Side-chain substitutions in a minibinder against the RapGH repressor

The target was the RapGH repressor from Planctomycetota.

Target sequence: MTTVGQRIREIRKERNMTQRQLAEKVGINFTYLSRVENDRLDAEQTPREDTLQKIAKALQADADELLLLARRIPDTYRERILAKPGIFRRIIQMSDSDLEGLLNGLETATDSSAKDDTSEDLRRRKAR

Starting binder sequence: MSFWESMSPEERKEFIREAYRRFMRSGNPKVRKLARDLIEVLLEGGDLDDLFEFYQYIKKLAQ

Predicted structure:
Amino acid sequence: MTTVGQRIREIRKERNMTQRQLAEKVGINFTYLSRVENDRLDAEQTPREDTLQKIAKALQADADELLLLARRIPDTYRERILAKPGIFRRIIQMSDSDLEGLLNGLETATDSSAKDDTSEDLRRRKAR
Amino acid sequence: MSFWESMSPEERKEFIREAYRRFMRSGNPKVRKLARDLIEVLLEGGDLDDLFEFYQYIKKLAQ
């Protein structure tokens, strides 16, 4: 399972940045960034949300991915949860297999919502 | 192949330790501070390639 530190290191290397260069661009100490990337922080010392957002900006990376790997809920997800808590409460009570089945069904329905079936039905009814 | 790439992990660690000792003899307090960061990360098990790049940065400052 990839940690937030491992993911930061992967993206940093893809961007051809040294650890020192990233630390400088974010404005954090080299030793702190080394601890983050090598998982040397306690769970209570996991990087704060604003630090992860700065790292994602410096790497031109997906901040939501880093936040989720750090076991944080991104602001946009939090806003949706707070707006519709009943929906999320029901989702949390689903088993993993039921949730995966629901998500697969949604993607299949999205893919199969092609114009052909719906458009042909409408045209045939109008022709009548 | 660079000398760094040809070293074993233990040889790389010793190279960084010797670099630390050399940097600590510098009259430049900034070099000495960065050298302490270098050895701290080594002792905590930091990535050796990242440490080598940090070493190269400190070396340029010490010149």

All structures and binding effects here are model predictions, and experiments might show something different.

The first step, V41L in the binder's second helix, ranked about the same as the starting design. Val41 had rested against the target's Phe30, Thr31 and Ser34, whereas the longer leucine kept only Ser34. Elsewhere, binder Asp47 traded its salt bridge with target Arg9 for one with Lys13, binder Asp50 lost its bridge to Arg9, and binder Phe54 lost contact with target Arg20. These shifts brought no net benefit, so the starting design remained the reference, the best design so far.

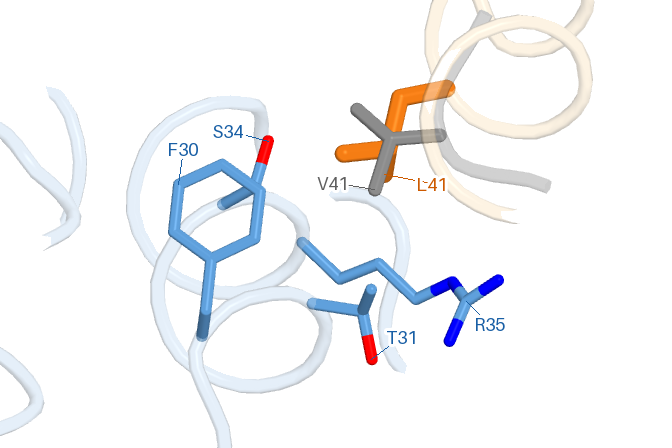
V41L beside target Phe30, Thr31 and Ser34, with the old side chain in gray, the new one in orange and target residues in blue. The close-ups each come from a single predicted structure, whose polar contacts are dashed; the discussion ignores those that don't recur across predictions.

F54R, in the third helix, ranked far worse. Phe54 had lain against the target's Arg20 and Phe30, and with arginine there the binder could not be placed reliably. Repulsion between the new positive charge and Arg20 was a likely cause.

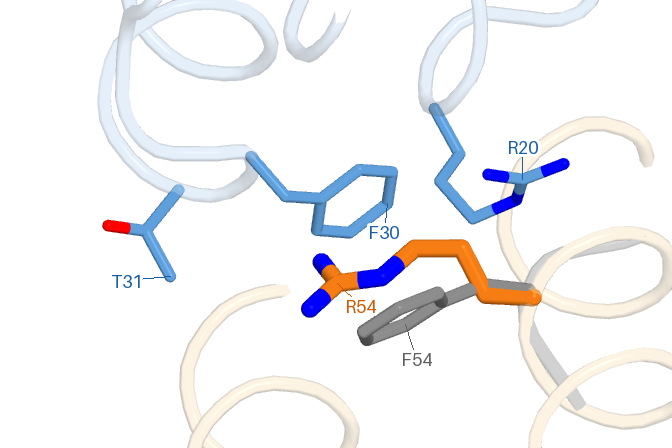
F54R laid onto the earlier design's pose, with target Arg20, Phe30 and Thr31.

With E44F, in the second helix, the design ranked far better. Glu44 had touched target Arg35 and formed a salt bridge with it. Phenylalanine gave up that bridge but lay against the target's Ser34, Arg35 and Arg40, and the backbone hydrogen bond to Arg40 survived. Arginine offers a ring both a hydrocarbon stem and a flat charged head, and this broader packing probably outweighed the lost ion pair. The variant became the reference.

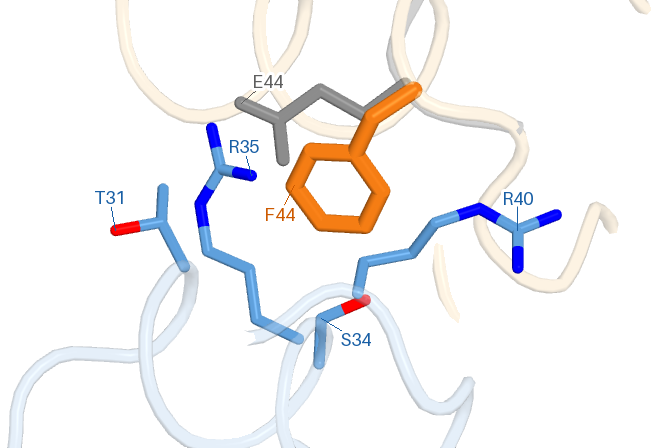
E44F with target Ser34, Arg35 and Arg40.

The next step, F54E, ranked better. Glutamate preserved the contact that Phe54 had made with target Phe30 and replaced the packing against target Arg20 with a salt bridge. Binder Asp50 and Glu53 also each gained a bridge to target Lys13. Together with the arginine result, this suggested that charge mattered more than an aromatic ring at position 54. The reference now carried both E44F and F54E.

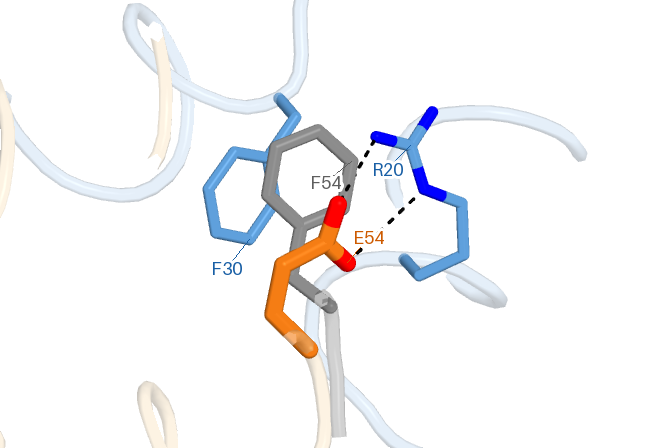
F54E with target Arg20 and Phe30.

Shortening a neighbouring acid through E53D left the ranking essentially unchanged. Aspartate still touched target Thr18 but lacked Glu53's salt bridge to target Lys13. That bridge seemed to add little, perhaps because binder Asp50 also paired with the lysine. The reference kept Glu53.

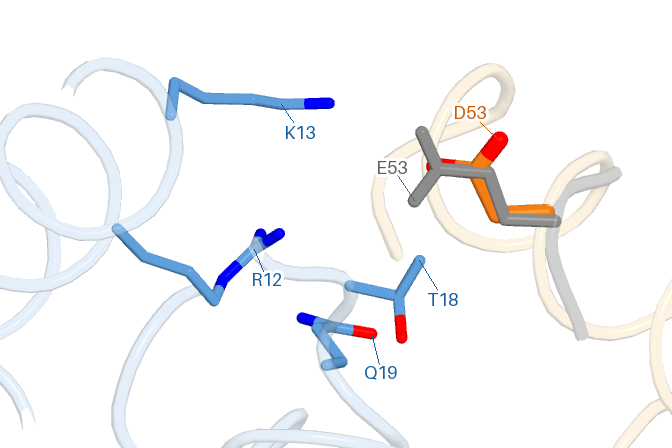
E53D with target Lys13 and Thr18.

L34A, in the binder's second helix, ranked level with the reference. Leucine had only grazed target Arg20, and alanine did the same, so trimming the side chain apparently removed little from the interface. The substitution was not carried forward.

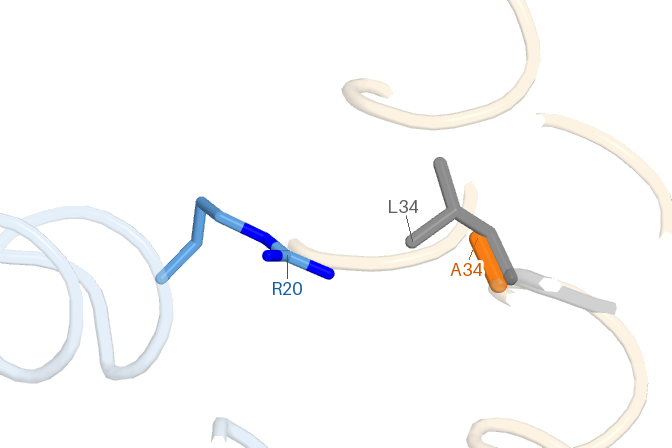
L34A with target Arg20.

A polar substitution at the same position, L34Q, also ranked about the same. Glutamine turned leucine's marginal contact with target Arg20 into a hydrogen bond. Such a bond at the edge of an interface competes with water, which may explain why it brought no gain. Leu34 stayed.

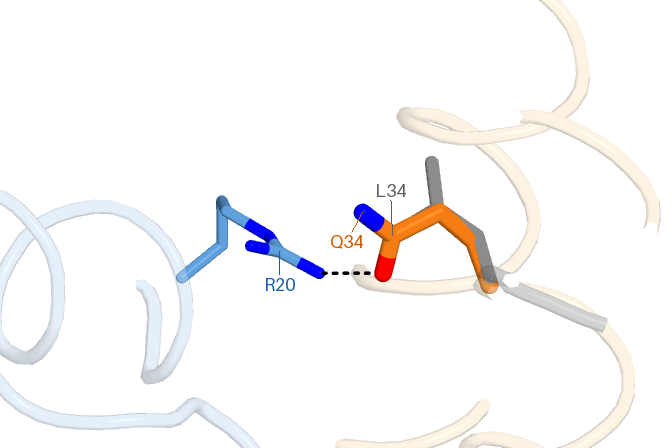
L34Q with target Arg20.

G45H, in the loop after the binder's second helix, made no real difference to the ranking. Like glycine, histidine merely brushed the target's Asn38 and Arg40. There seemed to be room for a side chain but little for it to engage, and the reference retained glycine.

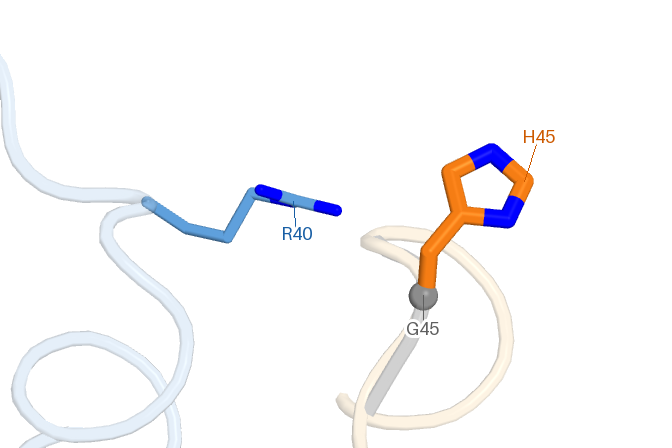
G45H with target Arg40.

The design ranked far worse with D37Y, in the second helix. Binder Asp37 had sat against target Thr31, and so did tyrosine, so the contacts did not explain the drop. The ring may have been too bulky, or the negative charge may have been useful near a target surface rich in arginine.

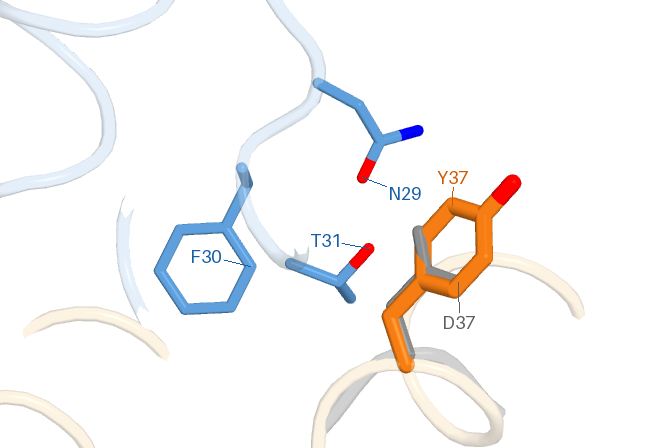
D37Y with target Asn29, Phe30 and Thr31.

D50Y, in the third helix, ranked far worse as well. Asp50 had formed salt bridges with the target's Arg9, Arg12 and Lys13 and rested against its Gln19, despite the like charge of target Glu37 nearby. The tyrosine variant yielded no dependable bound arrangement. A large neutral ring was presumably a poor replacement for a compact anion in this positive cluster.

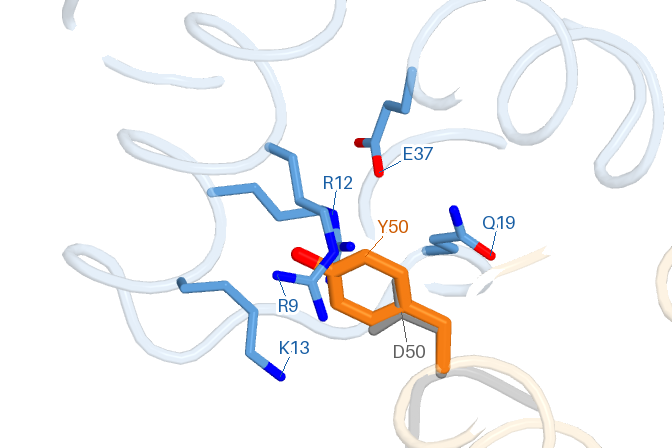
D50Y laid onto the earlier design's pose, with target Arg9, Arg12, Lys13 and Gln19.

Removing that side chain with D50G also gave a design that ranked far worse. Glycine made none of aspartate's salt bridges and kept only a faint contact with target Gln19. The bridges from binder Asp47 to target Arg9 and from binder Glu53 to target Lys13 disappeared too. Since glycine adds no bulk, crowding alone could not account for the sensitivity of this position.

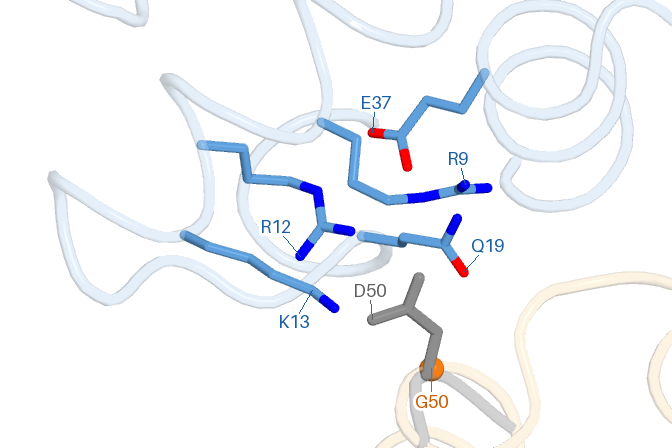
D50G with target Arg9, Arg12, Lys13 and Gln19.

D50H came next and ranked far worse than the reference. No trustworthy placement of the binder emerged. Histidine can form hydrogen bonds, but it is usually neutral and sometimes positive, so it probably could not stand in for aspartate among the target's basic side chains.

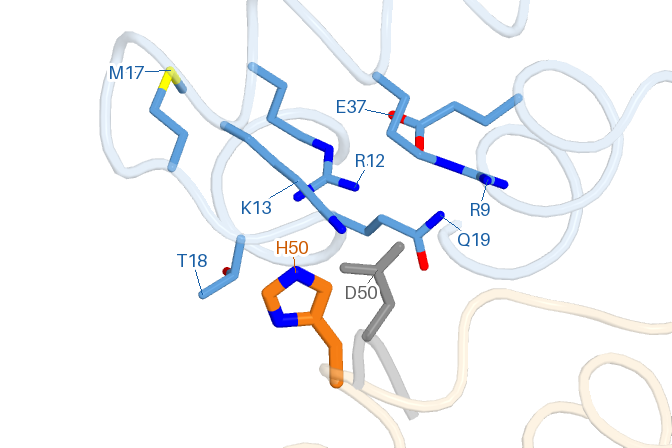
D50H with target Arg9, Arg12, Lys13 and Gln19.

With D50L, the ranking was again far worse, and the binder's position on the target was uncertain. Leucine branches much as aspartate does but is nonpolar. A similar shape apparently counted for little without the charge that had sustained the salt bridges, and Asp50 stayed in the reference.

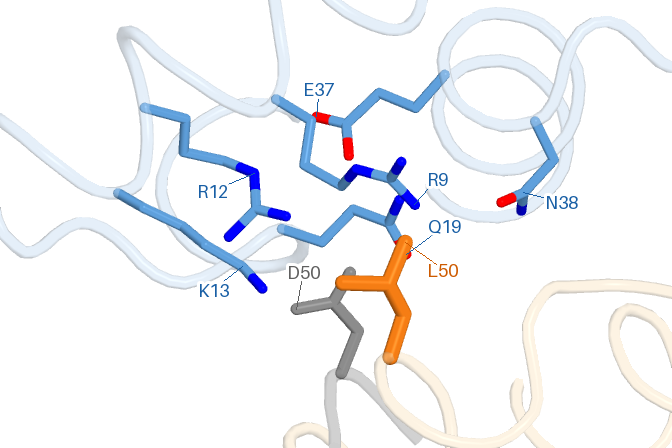
D50L with target Arg9, Arg12, Lys13 and Glu37.

Back in the second helix, L34Y ranked on a par with the reference and was not adopted. Tyrosine lay against target Arg20, which leucine had hardly reached. Small, polar and aromatic replacements had now all fared alike, suggesting that binder position 34 contributed little to predicted binding.

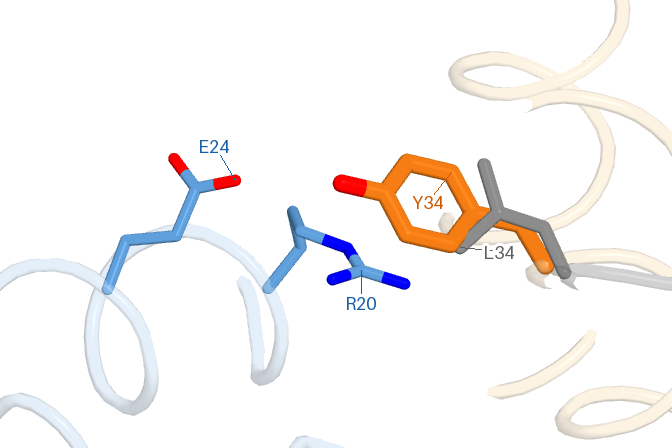
L34Y with target Arg20 and Glu24.

The substitution Y57E, in the third helix, ranked far worse. Glutamate touched target Arg20, as tyrosine had, but formed no salt bridge with it. Binder Asp37 gained contact with target Phe30 and binder Glu54 gained packing against Arg20, while binder Glu53 lost contact with target Thr18. These shifts did not clearly explain so large a fall. The ring may have covered the arginine better, or the new acid may have been repelled by binder Glu54 or target Glu24. An acid near Arg20 had helped at position 54, but that lesson did not transfer, and Tyr57 was kept.

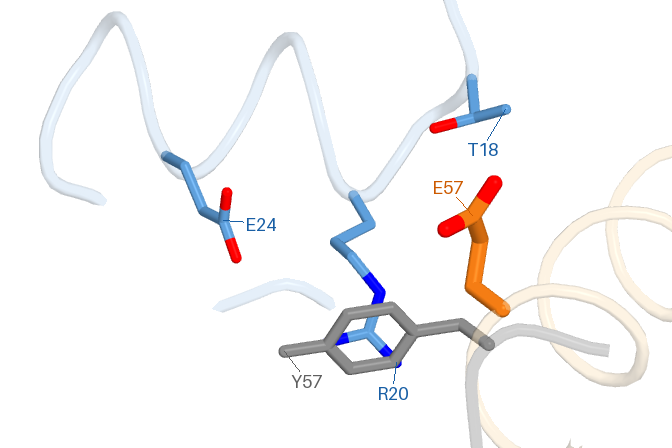
Y57E with target Thr18, Arg20 and Glu24.

D37F ranked far worse than the reference. Where binder Asp37 had rested against target Thr31, phenylalanine only skimmed that residue and the adjacent Phe30. With both aromatic substitutions faring poorly, tyrosine's hydroxyl was an unlikely culprit, although added bulk and lost charge could not be told apart.

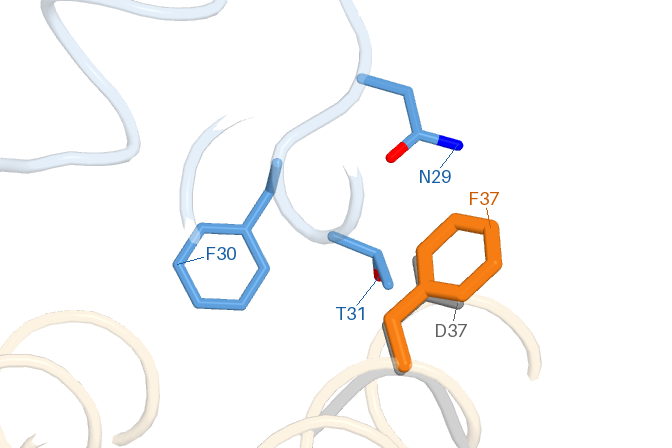
D37F with target Asn29, Phe30 and Thr31.

Introducing tryptophan through D50W made the design rank far worse, and the complex could not be modelled with confidence. As with the other replacements for Asp50, the acid that had paired with the target's Arg9, Arg12 and Lys13 was gone. The large indole may have added crowding to that loss.

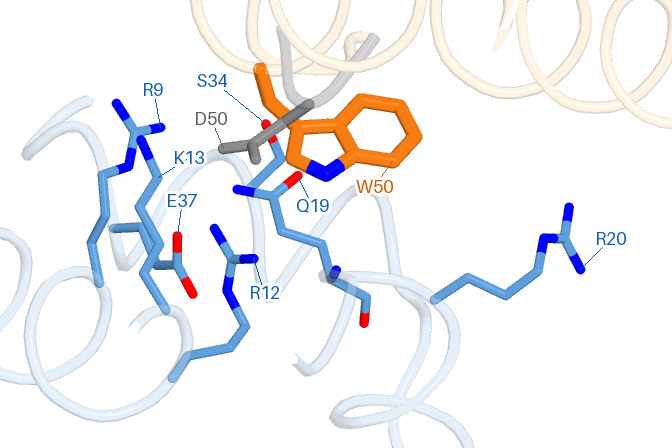
D50W with target Arg9, Arg12, Lys13 and Gln19.

D50T likewise ranked far worse. Threonine kept the contact with target Gln19 and made a hydrogen bond to target Arg12, but it formed none of aspartate's salt bridges. As with glycine, binder Asp47 and Glu53 lost their respective bridges to target Arg9 and Lys13. Even a small polar residue that fitted the site fell short, which pointed to negative charge as the feature that mattered.

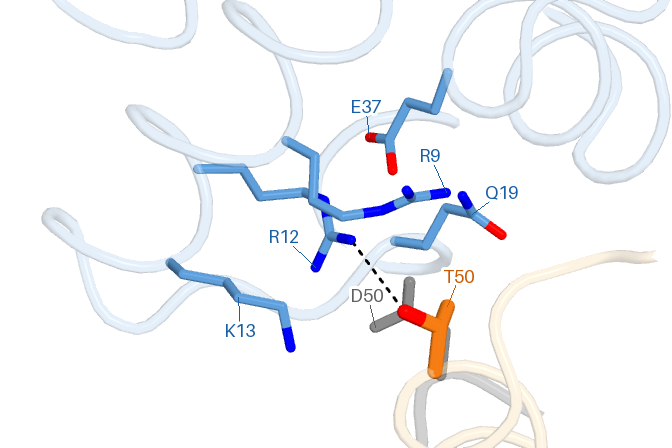
D50T with target Arg9, Arg12, Lys13 and Gln19.

The best design overall carried E44F and F54E. It ranked far better than the starting design, and its interface was predicted with confidence.

Final binder sequence: MSFWESMSPEERKEFIREAYRRFMRSGNPKVRKLARDLIEVLLFGGDLDDLFEEYQYIKKLAQ

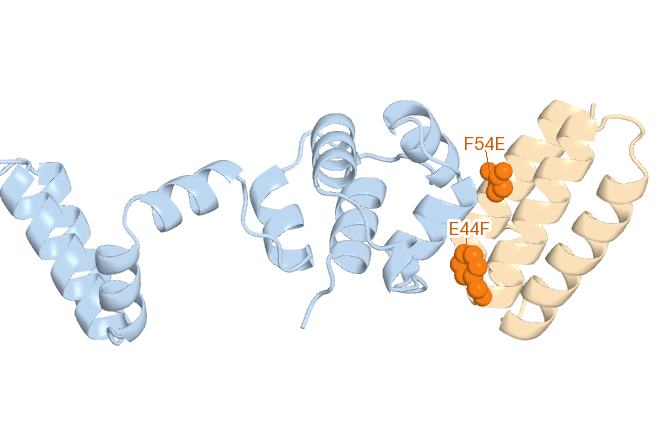
The whole final complex, with the target in pale blue, the binder in pale orange and the side chains from E44F and F54E as orange spheres.

Against this target, the predictions favored a binder that met a largely positive surface with well-placed acids and aromatic rings. The clearest requirement was Asp50, facing the target's Arg9, Arg12 and Lys13, where every replacement tried ranked far worse, though no other acid was among them. Binder Asp47 and Glu53 flanked it, and position 53 accepted either acid. At position 54, opposite target Arg20, glutamate was preferred to phenylalanine. Rings were preferred to glutamate at two other binder positions: Phe44 against the target's Ser34, Arg35 and Arg40, and Tyr57 against its Arg20.

In the binder's second helix, Asp37, Glu40 and Val41 covered the area around target Thr31, with Glu40, which was never varied, also bridging to target Arg35. Leucine was tolerated at binder position 41, and the substitutions at positions 34 and 45 offered no advantage. The predictions argued against removing the charge at position 50, placing arginine at 54, putting an aromatic ring at 37, or exchanging the ring at 57 for an acid simply because a target arginine lay nearby.